Interviewer: The target is the cell wall protein PhiA from Pleosporineae.

Target sequence: MQFTTTFIAAAAAAFVSASPIAQADVAAPIKAGEIFSLMTIRSGSDFQYSSVQAKQSSFTINAPSQNASCAGETNSATFFLSEEGELFLNTAKPSQQAFMDRSGMGQGKLGYTTGAQPAVKNAERTGFTLDANNNLVIKSGEQSTGFVACPNALGGGYSVWVAGSLLPGGNVGCLGFTARAVKAENPVYCSYSQ

Starting minibinder: MEKLIEKLEPYLLKEQLKFFKYMIDYFFEEDPEFGKKIVKYLEEAKEVPEELLKEFFKGRGYPYYYWLQHLDRVVKNLKEIKK

Predicted structure:
Amino acid sequence: MQFTTTFIAAAAAAFVSASPIAQADVAAPIKAGEIFSLMTIRSGSDFQYSSVQAKQSSFTINAPSQNASCAGETNSATFFLSEEGELFLNTAKPSQQAFMDRSGMGQGKLGYTTGAQPAVKNAERTGFTLDANNNLVIKSGEQSTGFVACPNALGGGYSVWVAGSLLPGGNVGCLGFTARAVKAENPVYCSYSQ
Amino acid sequence: MEKLIEKLEPYLLKEQLKFFKYMIDYFFEEDPEFGKKIVKYLEEAKEVPEELLKEFFKGRGYPYYYWLQHLDRVVKNLKEIKK
């Protein structure tokens, strides 16, 4: 009986995937420059297995429309990471780059700038990384931080924030969730709304 | 300004009121005339126009969306108080 290899691999992957099966083929690593979508995981929520969207220089889930200009039909965003831990939207031109503002005024706001737009005073543009299960996390030294989805976003759905603030942007009822990177096989270039 | 905060205190959670104060302080620091304009909308319990905030933040690189959302939350409470 050769269960030890499966059990060890399942123990490493099971706290994430809850699977006793070997993890190598389930979560092939996504490399810098590869295009991915962000699947939203929160059991019991109405955004379980939804996708992160980019809208009005912000990120949403379950909004009716991104109002993006795309090369094909899509209502979700695709991304790539630089080797420096910068998160970019998969755009043609101009580039659109994510930032977060974890200051008291930003309260964990996750946004993006377009082209040469200046970032906000306290913007952080690095620290985005994928963990061993391709979950997008924010690394600050040795600590990892996730995201929350706040209900009743303007224009519908949830707004996405970096976790940490008790009531980010004054929002009540925010839910933590996992943002799982899923490699995009046929990505669509978009210009996301501002 | 002090009157708005006193009116809102029973209706907003502590962190919501704190964020509202930060927002108003930021508006006055950046453009006192814009700060006065925002306060006028709030004193009249009127929704702040989305295009007004969008234009204000255009050169500042801030996503105006979540500030508008919190201002709308404040206005909703001010409308209930005014009744």
């Amino acid at each position: 009986m050769q269960f030890t290899t499966t059990f060890i691999a399942a123990a490493a992957a099971a706290f994430v995937s809850a699977s006793p099966i070997a993890q190598a083929d389930v979560a092939a690593p996504i490399k810098a420059g590869e295009i991915f979508s962000l699947m939203t995981i929160r059991s019991g929520s109405d955004f379980q297995y939804s996708s992160v969207q980019a809208k009005q220089s912000s990120f949403t889930i379950n909004a009716p429309s991104q109002n993006a200009s795309c090369a094909g039909e899509t209502n979700s965003a695709t991304f790539f990471l630089s080797e420096e831990g910068e998160l970019f939207l998969n755009t043609a031109k101009p580039s659109q780059q994510a930032f977060m503002d974890r200051s008291g005024m930003g309260q964990g706001k996750l946004g993006y700038t377009t082209g040469a737009q200046p970032a906000v005073k306290n913007a952080e543009r690095t620290g985005f990384t994928l963990d061993a299960n391709n979950n997008l996390v924010i690394k600050s030294g040795e600590q990892s931080t996730g995201f929350v989805a706040c209900p009743n976003a303007l224009g519908g759905g949830y707004s996405v924030w970096v976790a940490g603030s008790l009531l980010p942007g004054g929002n009540v009822g925010c839910l933590g969730f996992t943002a799982r990177a899923v490699k995009a096989e046929n990505p669509v270039y978009c210009s996301y709304s501002q | 300004m002090e009157k708005l905060i006193e009116k809102l205190e029973p209706y907003l959670l502590k962190e919501q009121l704190k964020f509202f104060k930060y927002m108003i302080d930021y508006f006055f620091e950046e453009d006192p005339e814009f700060g006065k304009k925002i306060v006028k909308y709030l004193e009249e319990a009127k929704e702040v126009p989305e295009e007004l905030l969008k234009e204000f933040f255009k050169g500042r690189g801030y996503p105006y969306y979540y500030w508008l959302q919190h201002l709308d939350r404040v206005v909703k409470n001010l409308k209930e108080i005014k009744k």

Designer: All structures and binding outcomes here are computed predictions, not measurements.

Interviewer: The first trial is R73E. Binder Arg73, in helix 5, hydrogen-bonds to target Asn171 and the backbone of Gly169 and Gly170, and rests against Gly170. What is the prediction for complex formation?

Designer: It is predicted to be strongly disfavoured, so the starting design remains the incumbent, our best so far. The variant has no reliable bound model. Backbone carbonyls accept hydrogen bonds from arginine, and glutamate, with no donor to offer them, probably cannot hold this loop.

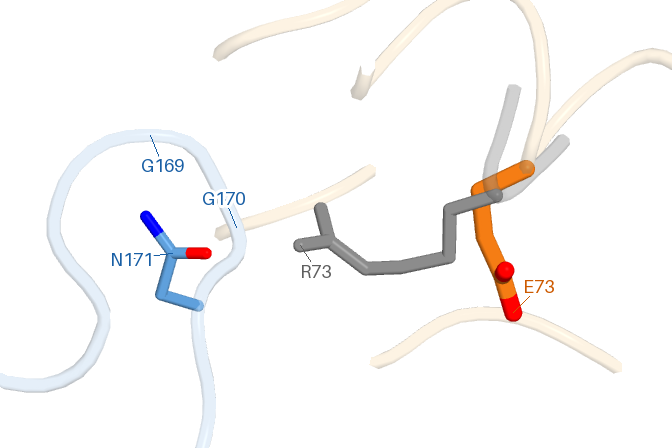
R73E, with the old side chain in gray, the new one in orange, and target Gly169, Gly170 and Asn171 in blue. In every panel, a dashed line is a polar contact in that particular model; only those that persist from model to model count as bonds in the text.

Interviewer: Tyr62, in a binder loop, hydrogen-bonds to target Asp101 and leans on Val120. What does Y62I do to the strength of the complex?

Designer: It is predicted to weaken it greatly, and the binder's placement becomes uncertain. Isoleucine is short and branched, so it probably matches neither the reach nor the flat surface of tyrosine.

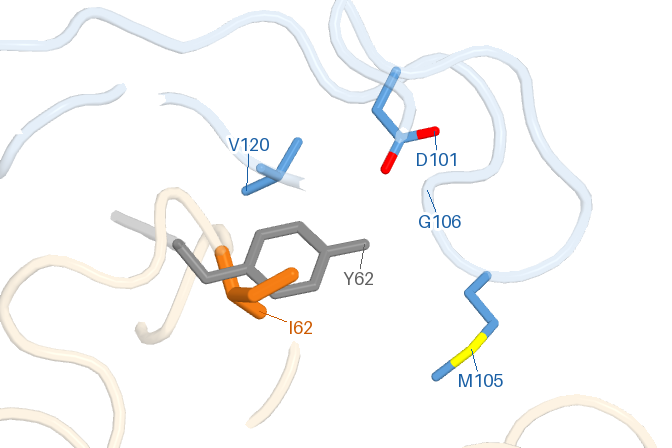
Y62I, laid onto the earlier design's pose, with target Asp101, Met105, Gly106 and Val120.

Interviewer: Binder Phe19, in helix 2, lies against target Gln107 and Gly169. Any binding penalty from F19H?

Designer: Yes, a predicted penalty, with no dependable picture of the new contacts. Histidine keeps a ring, but a smaller and more polar one, which may cover this patch less well.

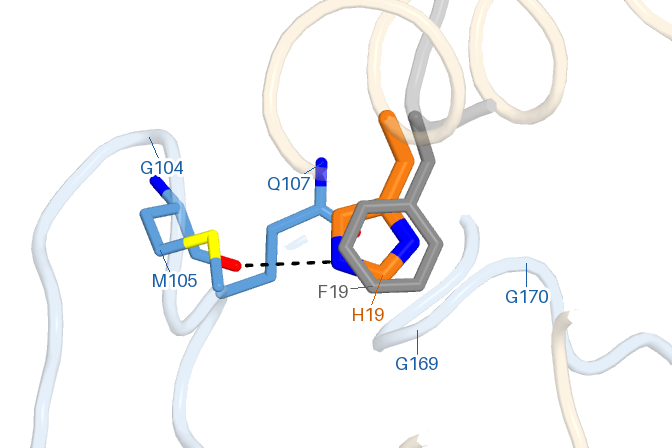
F19H beside target Gly104, Met105, Gln107, Gly169 and Gly170.

Interviewer: Back to binder Arg73 and its hydrogen bonds to the target loop from Gly169 to Asn171. Will R73A let the binder engage the target more strongly?

Designer: No, it is expected to engage far less strongly, and no clear binding mode emerges. Alanine adds no negative charge, which suggests that losing arginine is damaging in itself.

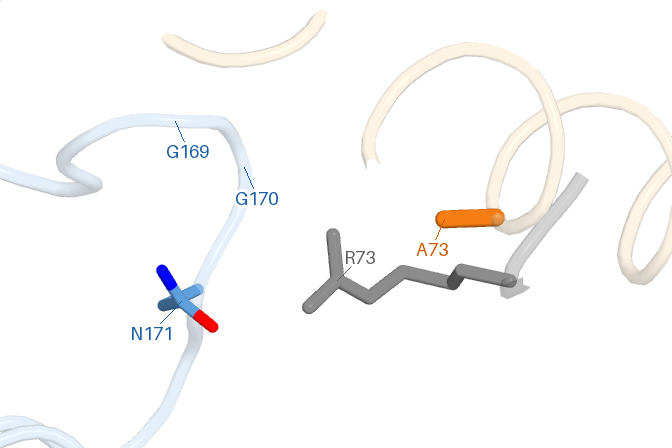
R73A beside target Gly169, Gly170 and Asn171.

Interviewer: Gly61, in the binder loop before helix 5, only grazes target Phe99, Thr113, Pro118 and Val120. How should G61L affect complex formation?

Designer: Formation is predicted to be heavily disfavoured, and the leucine's contacts can't be assigned. There may be too little room for it, or the loop may need a backbone shape that glycine adopts more easily.

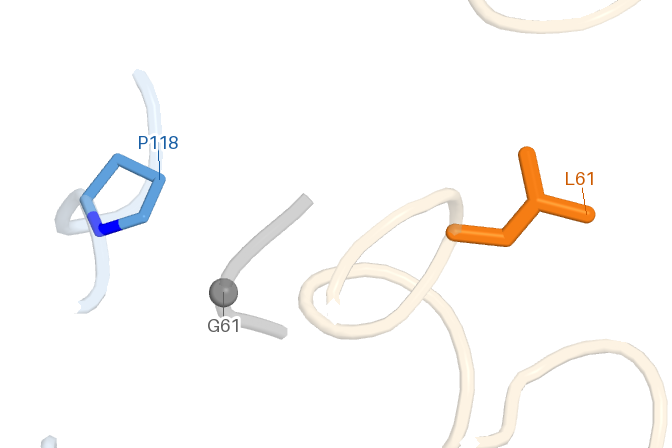
G61L, laid onto the earlier design's pose, with target Pro118.

Interviewer: F19N puts a small amide where binder Phe19 meets target Gln107 and Gly169. What does that do to the complex's strength?

Designer: It weakens it sharply in the prediction, leaving no trustworthy bound arrangement. Asparagine fares worse than histidine, consistent with a need for a broad, nonpolar ring here.

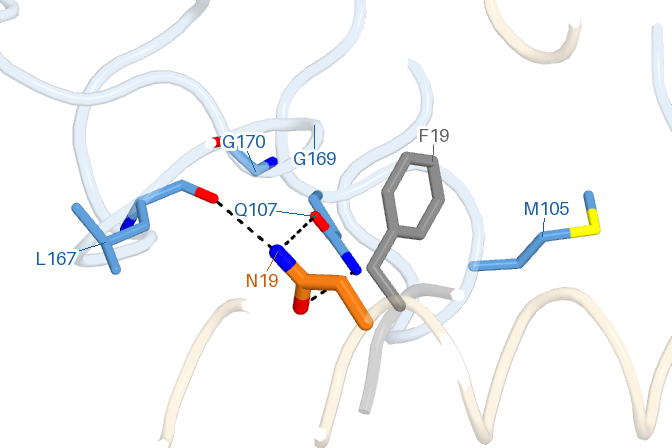
F19N among target Met105, Gln107, Leu167, Gly169 and Gly170.

Interviewer: Binder Tyr11 sits in a loop and has no lasting contact with the target. Is there a binding penalty from Y11R?

Designer: Yes, a large one is predicted, and the complex can't be modelled with confidence. Interface contacts don't explain this. Tyr11 might support the binder's own fold, but that is conjecture.

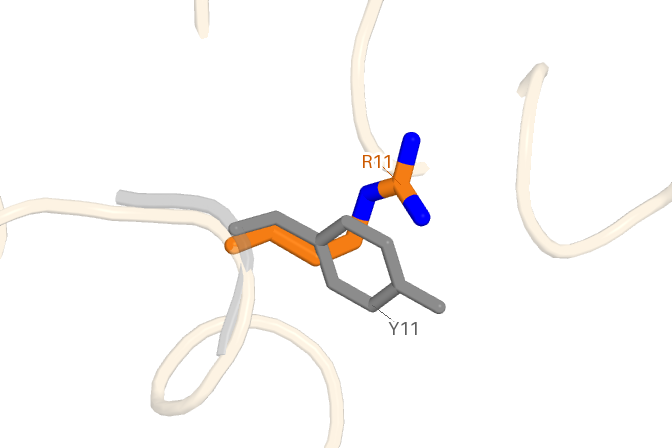
Y11R, laid onto the earlier design's pose, with no target residue near enough to draw.

Interviewer: Binder Asp72, in helix 5, just brushes target Leu154. Will D72V make the binder engage more strongly?

Designer: No, far less strongly by the prediction, with no settled position on the target. So faint a contact hardly accounts for that. Valine may suit this helix poorly, or the aspartate's charge may matter within the binder.

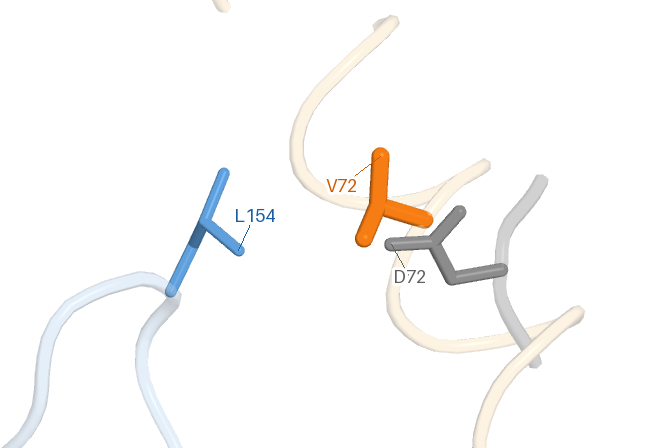
D72V beside target Leu154.

Interviewer: Binder His70, also in helix 5, makes glancing contact with target Gly169 and Gly170. What do you predict for complex formation with H70W?

Designer: It is predicted to be strongly disfavoured. The bound geometry is uncertain, but the bulky indole could crowd the target loop that binder Arg73 holds.

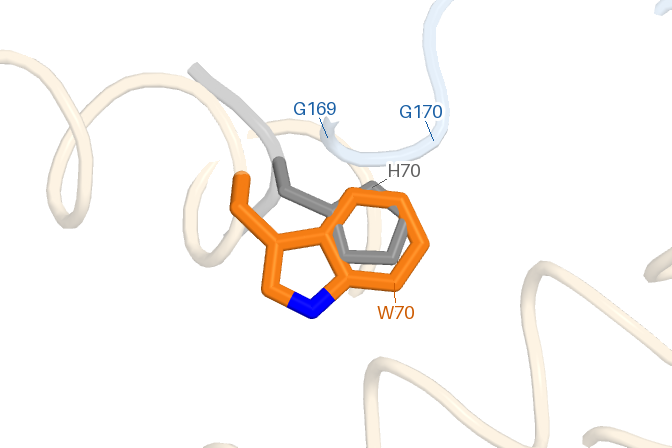
H70W beside target Gly169 and Gly170.

Interviewer: R73S puts a hydroxyl in place of the binder arginine that bonds to target Gly169, Gly170 and Asn171. What happens to the strength of the complex?

Designer: Its predicted strength drops steeply, again without a reliable bound structure. Serine can donate a hydrogen bond but is probably too short. Together with glutamate and alanine, it points to a need for arginine's long reach and donor-rich tip.

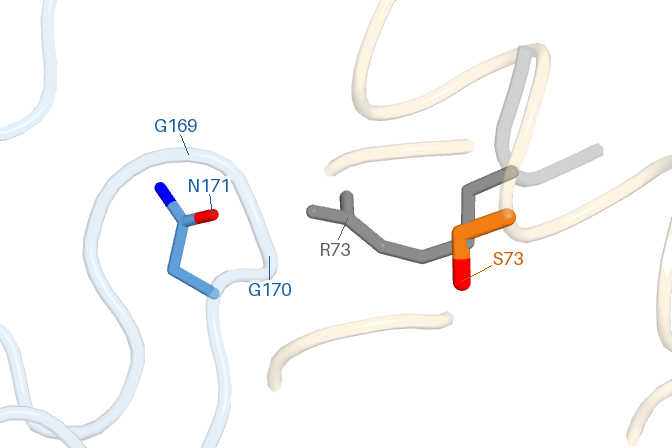
R73S beside target Gly169, Gly170 and Asn171.

Interviewer: Y62W enlarges the ring of binder Tyr62, which contacts target Asp101 and Val120. Does it carry a binding penalty?

Designer: Yes, the computed result is a penalty, though milder than with isoleucine. Where the tryptophan sits is unclear. An aromatic ring may preserve part of the fit, while tyrosine's size and hydroxyl seem to suit the site better. The starting design is still the incumbent.

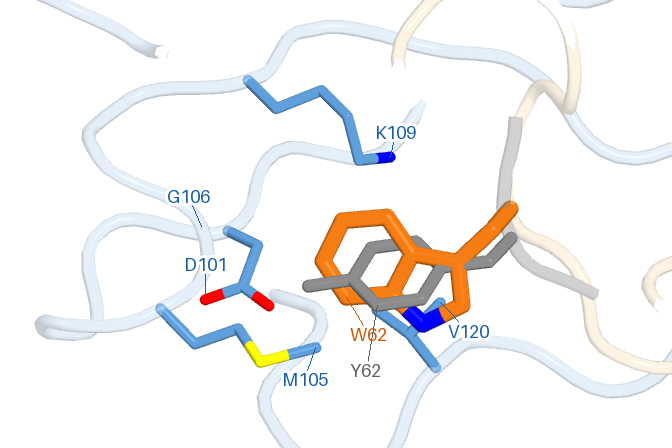
Y62W among target Asp101, Met105, Gly106, Lys109 and Val120.

Interviewer: Binder Tyr66, in helix 5, rests against target Lys109 and Trp161. Will Y66D let the binder engage more strongly?

Designer: Yes, it is predicted to engage far more strongly, and this variant becomes the incumbent. Asp66 still touches both residues and adds a salt bridge to Lys109, a charge pairing that probably drives the gain. Elsewhere, binder Tyr22 gains a hydrogen bond to the backbone of target Met105, while binder Tyr62 loses its bond to target Asp101.

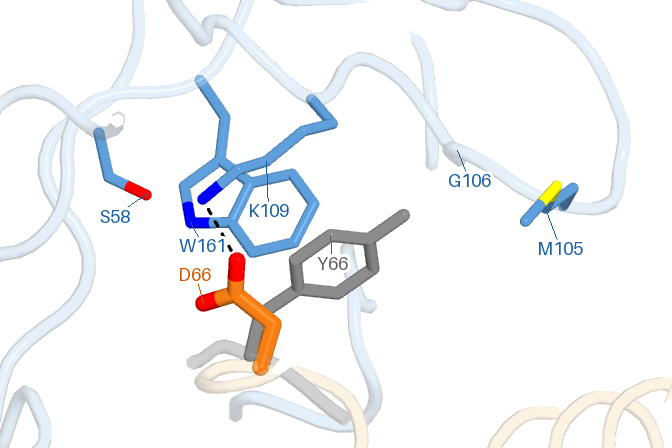
Y66D among target Ser58, Met105, Gly106, Lys109 and Trp161.

Interviewer: Next door, binder Tyr65 lies against target Gln56 and Leu154. How does adding Y65N to the incumbent affect complex formation?

Designer: It is predicted to leave it about the same, so the replacement isn't kept. Asn65 gives up that packing and hydrogen-bonds to target Ser58. The loss and the gain may roughly cancel.

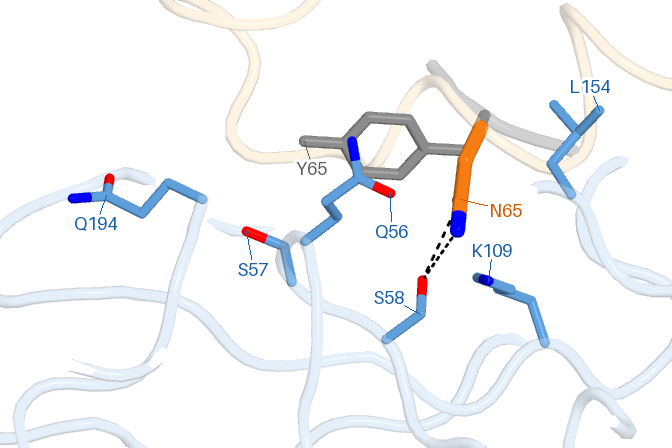
Y65N with nearby target residues, including Gln56, Ser57, Ser58 and Leu154.

Interviewer: The incumbent's Asp66 touches target Trp161 and forms a salt bridge with Lys109. What does D66V do to the strength of the complex?

Designer: It is expected to weaken it, so Asp66 stays. Valine keeps contact with both residues but loses the salt bridge. Since tyrosine and valine both pack here and both trail aspartate, the negative charge looks like the advantage.

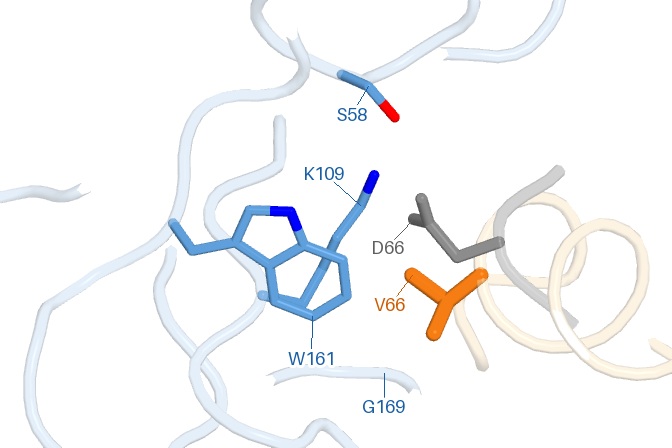
D66V among target Ser58, Lys109, Trp161 and Gly169.

Interviewer: Binder Tyr26, in helix 2, presses against target Met105. Any cost to binding from Y26S?

Designer: Yes, a cost is predicted. Ser26 makes no persistent target contact, and binder Tyr62 also loses its contact with Met105. The ring at 26 probably helps form a nonpolar enclosure for that methionine.

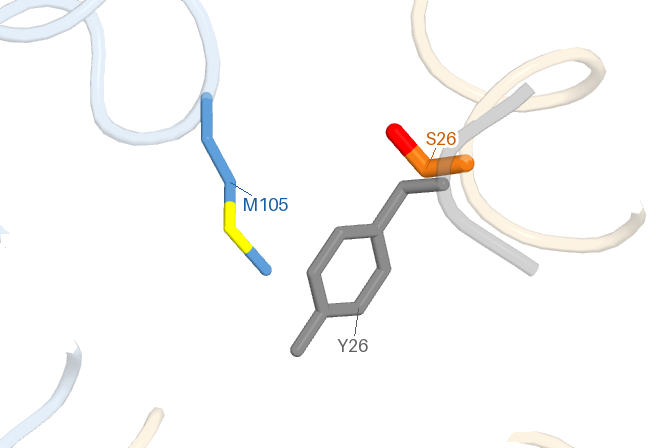
Y26S beside target Met105.

Interviewer: Binder Gly61 lightly touches target Phe99, Thr113, Pro118 and Val120. With Asp66 in place, will G61I give stronger engagement?

Designer: No, the modelled engagement is far weaker. Ile61 does settle against target Thr113 and Gln117, but binder Tyr22 loses its hydrogen bond to the backbone of target Met105. As with leucine, I infer that bulk here distorts the loop or shifts the binder, outweighing any added packing.

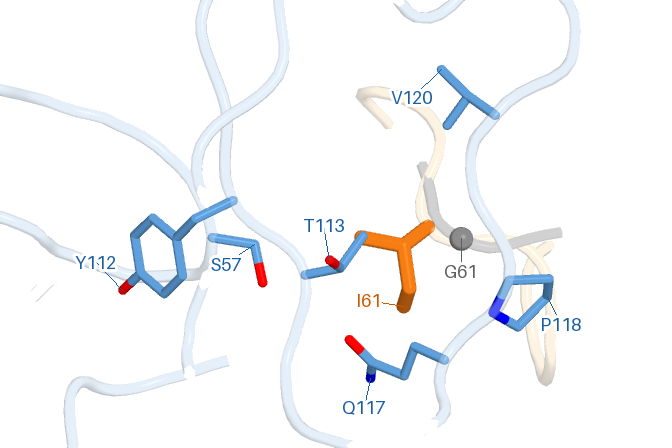
G61I with nearby target residues, including Thr113, Gln117, Pro118 and Val120.

Interviewer: Binder Trp67, in helix 5, sits against target Met105. What is the predicted effect of W67Q on complex formation?

Designer: Formation is predicted to be strongly favoured, making this the new incumbent. Gln67 keeps the Met105 contact and hydrogen-bonds to target Lys109. Binder Phe19 now reaches Met105, while binder Tyr22 loses both its packing and its hydrogen bond there. Binder Glu29 and Glu30 gain salt bridges to target Lys121. The slimmer, polar side chain probably suits the lysine and lets helix 2 settle differently, though these effects can't be separated.

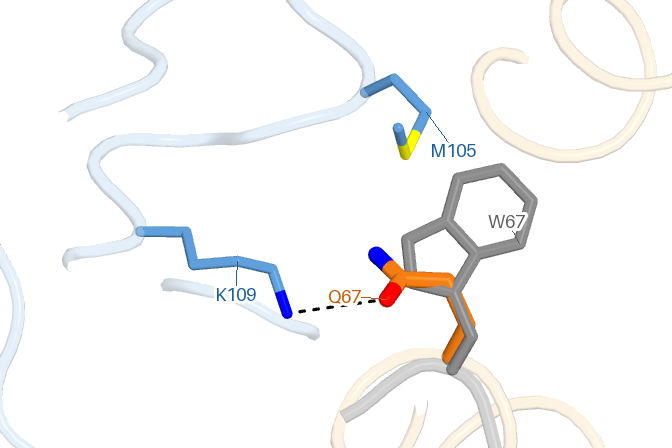
W67Q beside target Met105 and Lys109.

Interviewer: Which design ranks best overall?

Designer: The one carrying Y66D and W67Q. It is predicted to bind far better than the start, and its interface is modelled with confidence.

Its sequence is: MEKLIEKLEPYLLKEQLKFFKYMIDYFFEEDPEFGKKIVKYLEEAKEVPEELLKEFFKGRGYPYYDQLQHLDRVVKNLKEIKK

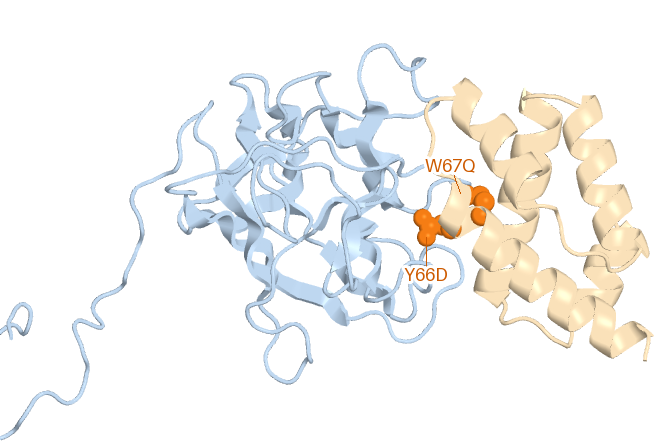
The whole final complex, with the target in pale blue, the binder in pale orange, and the side chains introduced by Y66D and W67Q as orange spheres.

Interviewer: What does this target want from a binder?

Designer: The predictions favour polar partners for target Lys109: a short acid at binder position 66 and an amide at 67, in place of large aromatics. Elsewhere they favour keeping the binder's rings, with Phe19 against target Met105, Gln107 and Gly169, Tyr26 against Met105, and Tyr62 by Asp101 and Val120. Tyr62's hydrogen bond to Asp101 is present again in the final design.

They also favour arginine at binder position 73, bonding to the target loop from Gly169 to Asn171. Binder Gln16, Glu29, Glu30 and Gln69 add polar contacts, though no trial tests them directly. Position 65 is more forgiving, accepting either tyrosine's packing or asparagine's hydrogen bond.

On the binder, the predictions argue against shortening Arg73, putting smaller polar residues at 19 or 26, swapping Tyr62 for isoleucine or tryptophan, and adding bulk at Gly61 or His70. They also disfavour Y11R and D72V, so a residue with little or no target contact is not necessarily free to change.